# Side-chain edits in a nanobody designed against Rickettsia RecO

Target, the DNA repair protein RecO from Rickettsia: MSIVYEIRNLEEARNFLSSVEEQLILTNHASSVKYYGMLAIDYMFKTLSKEFPEKVLDLTVNVGEDHAALFTAIKLGYKNIAYTGDSEEARGLLCGYQTVIASDCKERSNPENN

Starting binder, a nanobody numbered sequentially along its chain: QVQLQESGGGLVQPGGSLRLSCAASGLTSSTILLSWYRQAPGKERELVATTLLNSDSAQYADSVKGRFTISRDNAKNTVSLQMNSLKPEDTAVYYCNLRQFSDDSTDRYWGQGTQVTVSS

Backbone model:
Amino acid sequence: MSIVYEIRNLEEARNFLSSVEEQLILTNHASSVKYYGMLAIDYMFKTLSKEFPEKVLDLTVNVGEDHAALFTAIKLGYKNIAYTGDSEEARGLLCGYQTVIASDCKERSNPENN
Amino acid sequence: QVQLQESGGGLVQPGGSLRLSCAASGLTSSTILLSWYRQAPGKERELVATTLLNSDSAQYADSVKGRFTISRDNAKNTVSLQMNSLKPEDTAVYYCNLRQFSDDSTDRYWGQGTQVTVSS
């Protein structure tokens, strides 16, 4: 069990990570995809992982409901992705990943819209 | 400016439960790390649990894993420590510790402590 820190911007994240002794998982708020875009989020994660390798245990990219951002996160090589959208193509793709937050492949087989 | 108030301590029998609370006021940041420490007589203060105030994630000392749970009361800027299956070795003064983070500063605060006594 690890503390999950949601980054808001690089400056605050640097101050936080420099000041804590705890090891952490980094994530982003779902809304940051719309506000910053995936490339900026990726830059922030990569930068913090390089600057604080002893404190950043892992990364979870939260793409919210944005399935285009989901495919970008997959292309960038992220293994831990939180996706809360309803695209069947996207959810089928996620069932091949080790960690999926917010959806369960068993629950996604229900054909509610028959 | 920041004030911390612990409550909920008391006397309980082994196997019993208690719920501690830490109410914080005067917060000026959205990034808050809250920890529970405890100090038994003649021992050094030790970390029990840590959480981010706006997060569901937490870390626990091995000695309390599975028995203690940090939770948040969204209505009152209050973080609680639910302590189940209490043992005599959990007897200590429990302290709330708060770390407040901004772009350029980190501030640390301690509560006054609340006594927990586990005895038959």

The structures and effects on binding described here come from computational prediction, and none has been measured.

## 1. F101M

Carrying F101M, the binder is predicted to be impaired in binding relative to the parent, here the starting design. In CDR3, Phe101 lies against the target's helical Phe16 and Ser19 and the adjoining Val20. Methionine retains only Phe16, and the binder's Leu52 loses the target's Tyr5. New contacts elsewhere do not compensate, which suggests that a flexible chain fills this site less well than a flat ring.

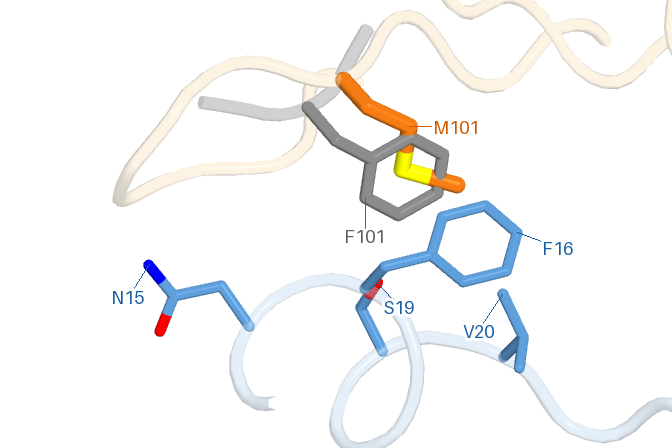
F101M beside target Asn15, Phe16, Ser19 and Val20, with the old side chain gray, the new one orange and the target's residues blue. Here and below, any dashes link polar atoms that lie close in one sampled model; some don't hold up in repeat predictions, and the text doesn't count them.

## 2. F101Y

Swap in F101Y and the modelled binding is much like the parent's. Tyrosine gives up the target's Val20 but stays against Phe16 and Ser19. The ring appears to be what matters, with the added hydroxyl bringing no evident benefit, and Phe101 is retained.

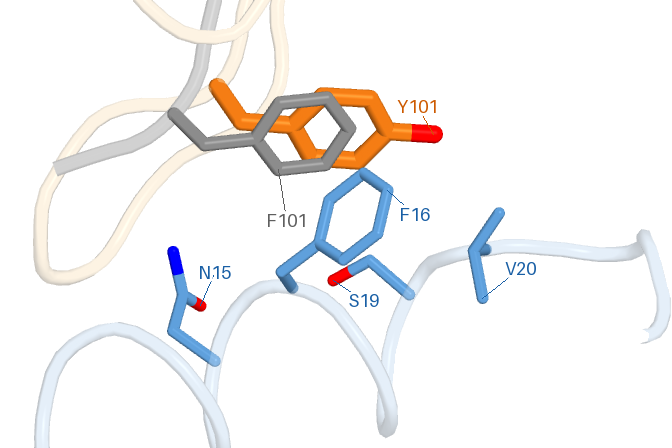
F101Y beside target Asn15, Phe16, Ser19 and Val20.

## 3. T106Q

Predicted affinity for the T106Q mutant stays about the same. Thr106 in CDR3 hydrogen-bonds to the target's Ser19, whereas glutamine rests against that residue and bonds to its backbone. One polar arrangement seems as good as the other, and the parent is unchanged.

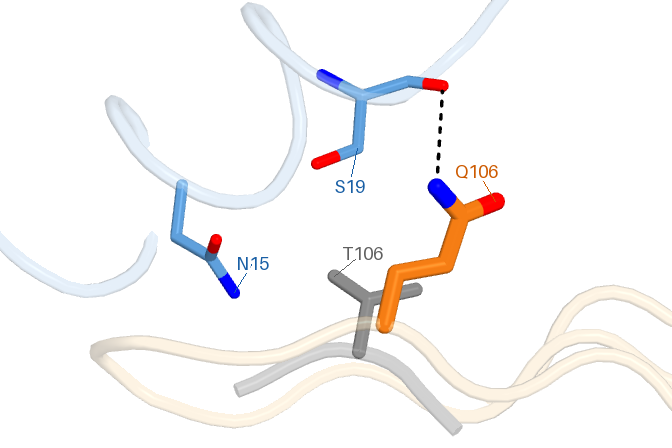
T106Q beside target Asn15 and Ser19.

## 4. D103Y

With D103Y, the binder is predicted to improve on the parent. Asp103 in CDR3 places a negative charge near the target's Glu12. Tyrosine is neutral and only grazes Glu11, Glu12 and Asn15 on the helix, so relief of repulsion is a likelier explanation than new packing. This mutant becomes the parent.

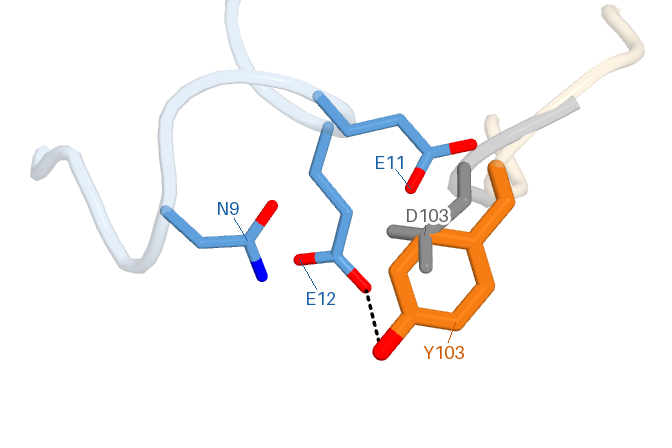
D103Y beside target Asn9, Glu11 and Glu12.

## 5. T106V

Introduce T106V and the result is a stronger binder in the model. Valine has nearly the shape of threonine, with a methyl in place of the hydroxyl, and it keeps the contact with the target's Ser19 while losing the hydrogen bond. That bond may have done little to repay the cost of taking a polar group out of water. Val106 is carried forward.

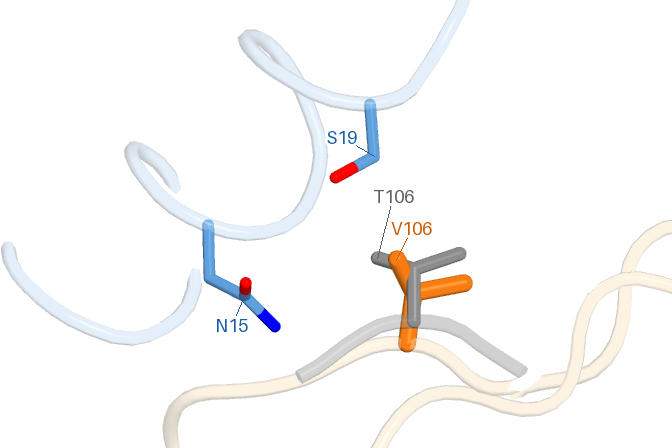
T106V beside target Asn15 and Ser19.

## 6. T50I

Predicted affinity goes down for the T50I mutant. In the parent, Thr50 of CDR2 touches the target's Ile3 and Glu22 and hydrogen-bonds to the latter. Isoleucine touches both but cannot form the bond, and the binder's Gln59 also loses its bond to the target's Gln23 backbone. This hydroxyl seems worth keeping, perhaps because its partner is a charged carboxylate. Thr50 stays.

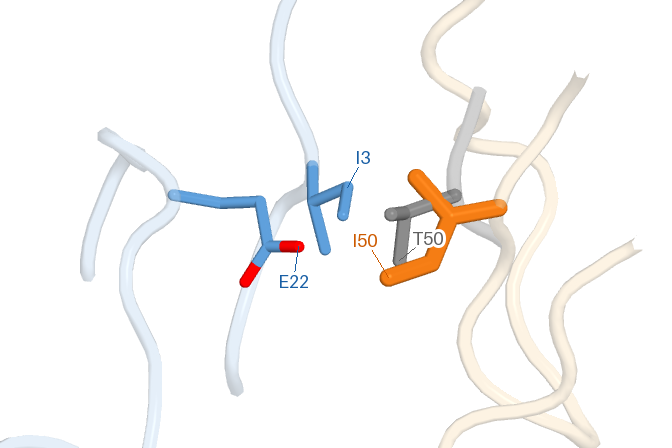
T50I beside target Ile3 and Glu22.

## 7. Y103D

Carrying the reversion Y103D, the binder is expected to bind less well than the parent. Tyr103 now rests against the target's Glu11 and Glu12, while aspartate touches only Glu12 and restores the like-charge pairing. This supports the inference that an acid is unwelcome here, and Tyr103 remains.

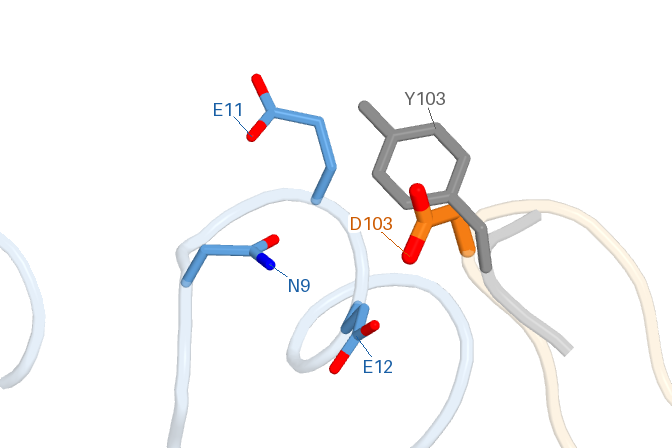
Y103D beside target Asn9, Glu11 and Glu12.

## 8. V106L and R108L

Swap in V106L and R108L together and the binder ends up far weaker in the prediction. In the parent's CDR3, Val106 sits against the target's Ser19 and Arg108 brushes it. The mutant cannot be placed reliably on the target, so its contacts offer no explanation. Extra bulk at 106 or loss of a positive charge facing an acidic target could be responsible, and neither edit is kept.

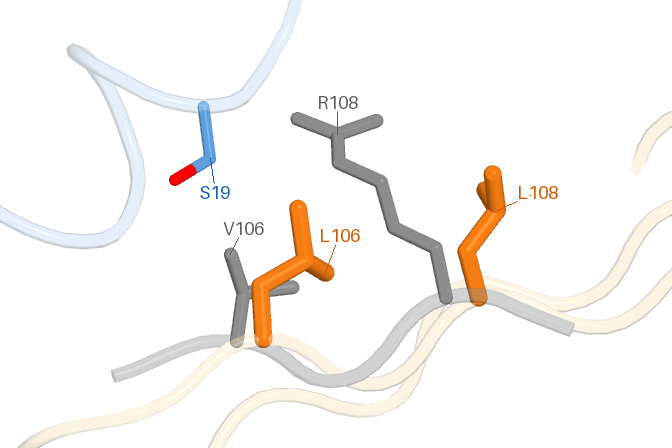
V106L and R108L beside target Ser19.

## 9. S55T and Q59H

Predicted affinity rises for the mutant combining S55T and Q59H, both in CDR2. Ser55 hardly reaches the target's Val4, whereas threonine hydrogen-bonds to the backbone of this strand residue. His59 preserves the glutamine's contacts with the target's Ile3 and Glu22 but not its bond to the Gln23 backbone. Elsewhere, the binder's Leu47 meets the target's Glu21, and its Arg99 bonds to the Ser19 backbone. The gain cannot be assigned to either edit alone, and both enter the parent.

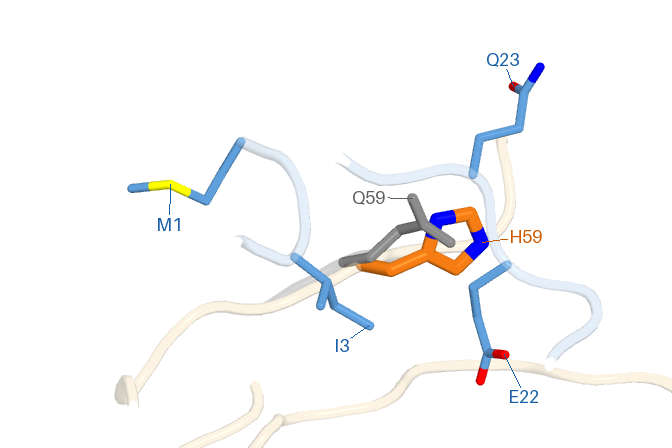
Q59H beside target Met1, Ile3, Glu22 and Gln23.

## 10. L52V

Bearing L52V, the binder is predicted to be greatly impaired relative to the parent. Leu52 in CDR2 spans the target's Ile3, Tyr5 and Phe16, linking the strand to the helix. Valine reaches only Ile3, and the binder's Leu47, Thr50 and His59 also lose contacts. The length of leucine appears necessary to fill this hydrophobic patch, and it is retained.

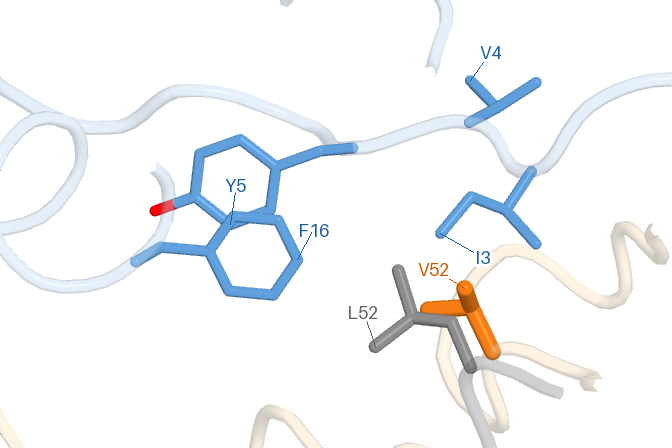
L52V beside target Ile3, Val4, Tyr5 and Phe16.

## 11. F101S

Put in F101S and the modelled binder becomes much weaker. The ring that covers the target's Phe16 and Ser19 gives way to a small polar group, and no dependable binding arrangement emerges. Loss of buried nonpolar surface is the probable cause, although there are no contacts to confirm it. The edit is discarded.

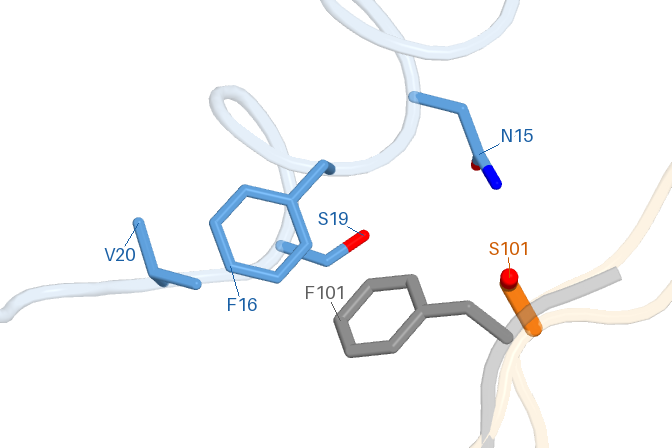
F101S laid onto the parent's pose, beside target Asn15, Phe16, Ser19 and Val20.

## 12. T31Y and S105N

Predicted affinity falls sharply for the mutant with T31Y and S105N. In CDR1, Thr31 touches the target's Phe16, and tyrosine extends this to Tyr5, which the binder's Leu52 then loses. In CDR3, the backbone hydrogen bond from Ser105 to the target's Asn15 dwindles to a glancing contact, and Arg99 loses its bond to the target's Ser19. Crowding by the ring or a shift in CDR3 could account for the result, and neither edit is adopted.

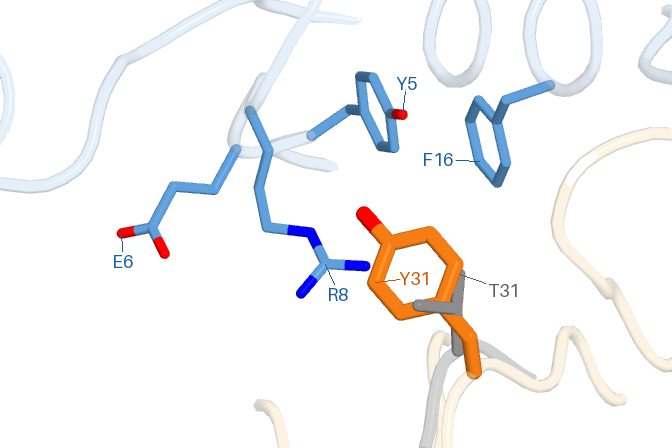
T31Y beside target Tyr5, Glu6, Arg8 and Phe16.

## 13. S57F

Carrying S57F, the binder is expected to bind far less well than the parent. Ser57 in CDR2 fits against the target's Ile3 and Val4 and hydrogen-bonds to the Val4 backbone. The mutant's position on the target is uncertain, but a bulky ring without a hydroxyl plausibly prevents this close approach. Ser57 stays.

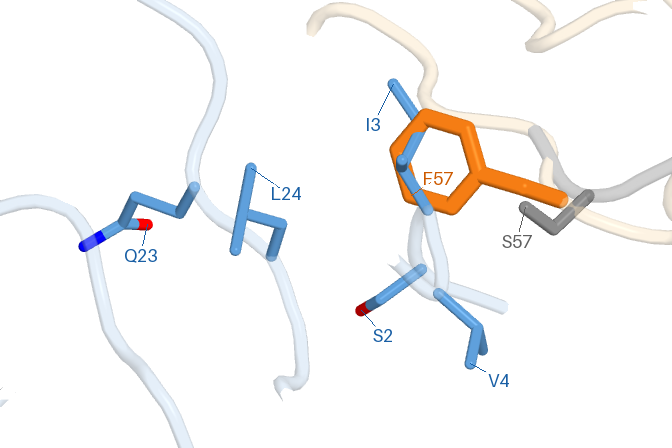
S57F laid onto the parent's pose, beside target Ser2, Ile3, Val4, Gln23 and Leu24.

## 14. T55W

Swap in T55W and the prediction is a weaker binder. Tryptophan trades the threonine's bond to the target's Val4 backbone for contact with Glu6, while the binder's Leu52 loses the target's Tyr5 and Phe16. The large ring may push CDR2 out of position, a cost not offset by a new bond from the binder's Tyr37 to the target's Glu21. Thr55 is kept.

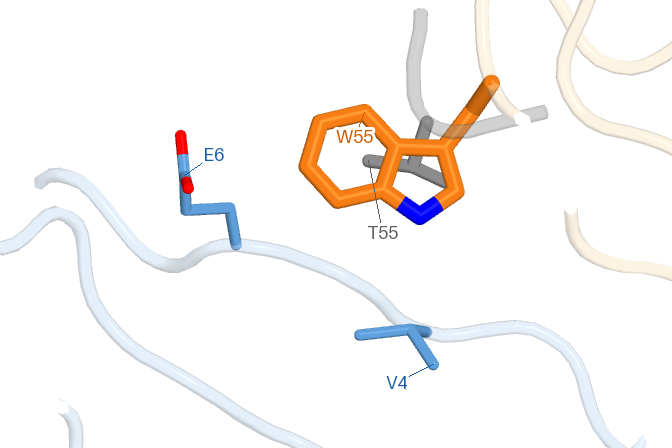
T55W beside target Val4 and Glu6.

## 15. L33I and D104S

Predicted affinity drops for the mutant pairing L33I with D104S. Residue 33 in CDR1 touches the target's Phe16 either way, and residue 104 in CDR3 goes from skimming Asn15 to making no consistent contact. The binder's framework Leu47 loses the target's Glu21 and Glu22, and its Thr50 loses Ile3, although His59 gains a bond to the Met1 backbone. The edited residues' own contacts do not explain the decline, and the parent stands.

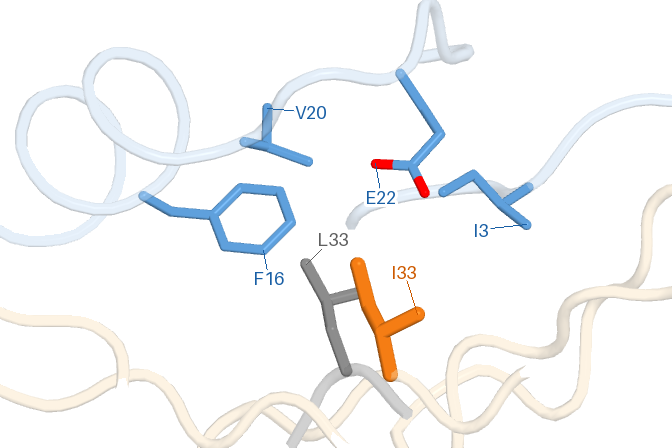
L33I beside target Ile3, Phe16, Val20 and Glu22.

## 16. F101L

With F101L, the binder's predicted binding is far below the parent's. Leucine keeps the target's Phe16 but exchanges Ser19 for Asn15. The binder's Arg99 also loses its bond to the Ser19 backbone, and Leu47 loses Glu21. Taken with the methionine, serine and tyrosine mutants, this suggests that the site needs an aromatic ring and that hydrophobicity alone is insufficient. Phe101 is retained.

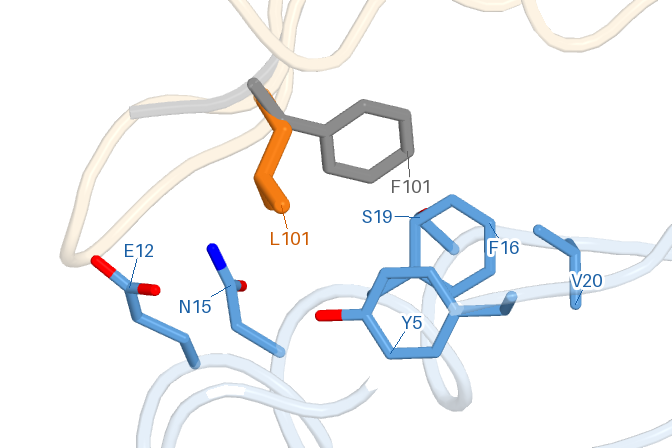
F101L beside target Tyr5, Glu12, Asn15, Phe16, Ser19 and Val20.

## The resulting design and what the target favors

The best design is the mutant from section 9, which carries S55T, Q59H, D103Y and T106V. It is predicted to bind far better than the starting nanobody, with moderate confidence in the modelled interface.

Final binder: QVQLQESGGGLVQPGGSLRLSCAASGLTSSTILLSWYRQAPGKERELVATTLLNTDSAHYADSVKGRFTISRDNAKNTVSLQMNSLKPEDTAVYYCNLRQFSYDSVDRYWGQGTQVTVSS

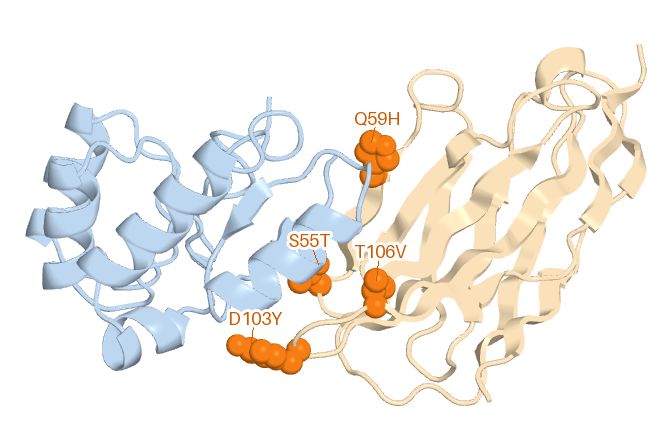
The whole final complex, with the target pale blue, the binder pale orange and the side chains that differ from the start as orange spheres.

The predictions favor a binder that covers the target's Ile3, Tyr5 and Phe16 with well-fitted nonpolar groups, chiefly leucine at binder position 52 and an aromatic ring at 101. Around these, they favor small hydroxyl-bearing residues: Thr55 and Ser57 bonding to the target's Val4 backbone, and Thr50 bonding to Glu22, which also forms a salt bridge with the binder's Arg99. Along the target's helix, they prefer a neutral residue such as tyrosine at binder position 103 and a compact valine at 106, with the CDR3 backbone bonded to the target's Asn15.

They disfavor an acid near the target's Glu12, a shorter side chain at binder position 52, a nonaromatic residue at 101, loss of the hydroxyl at 50, and bulky rings at 55 or 57, where CDR2 meets the target's strand.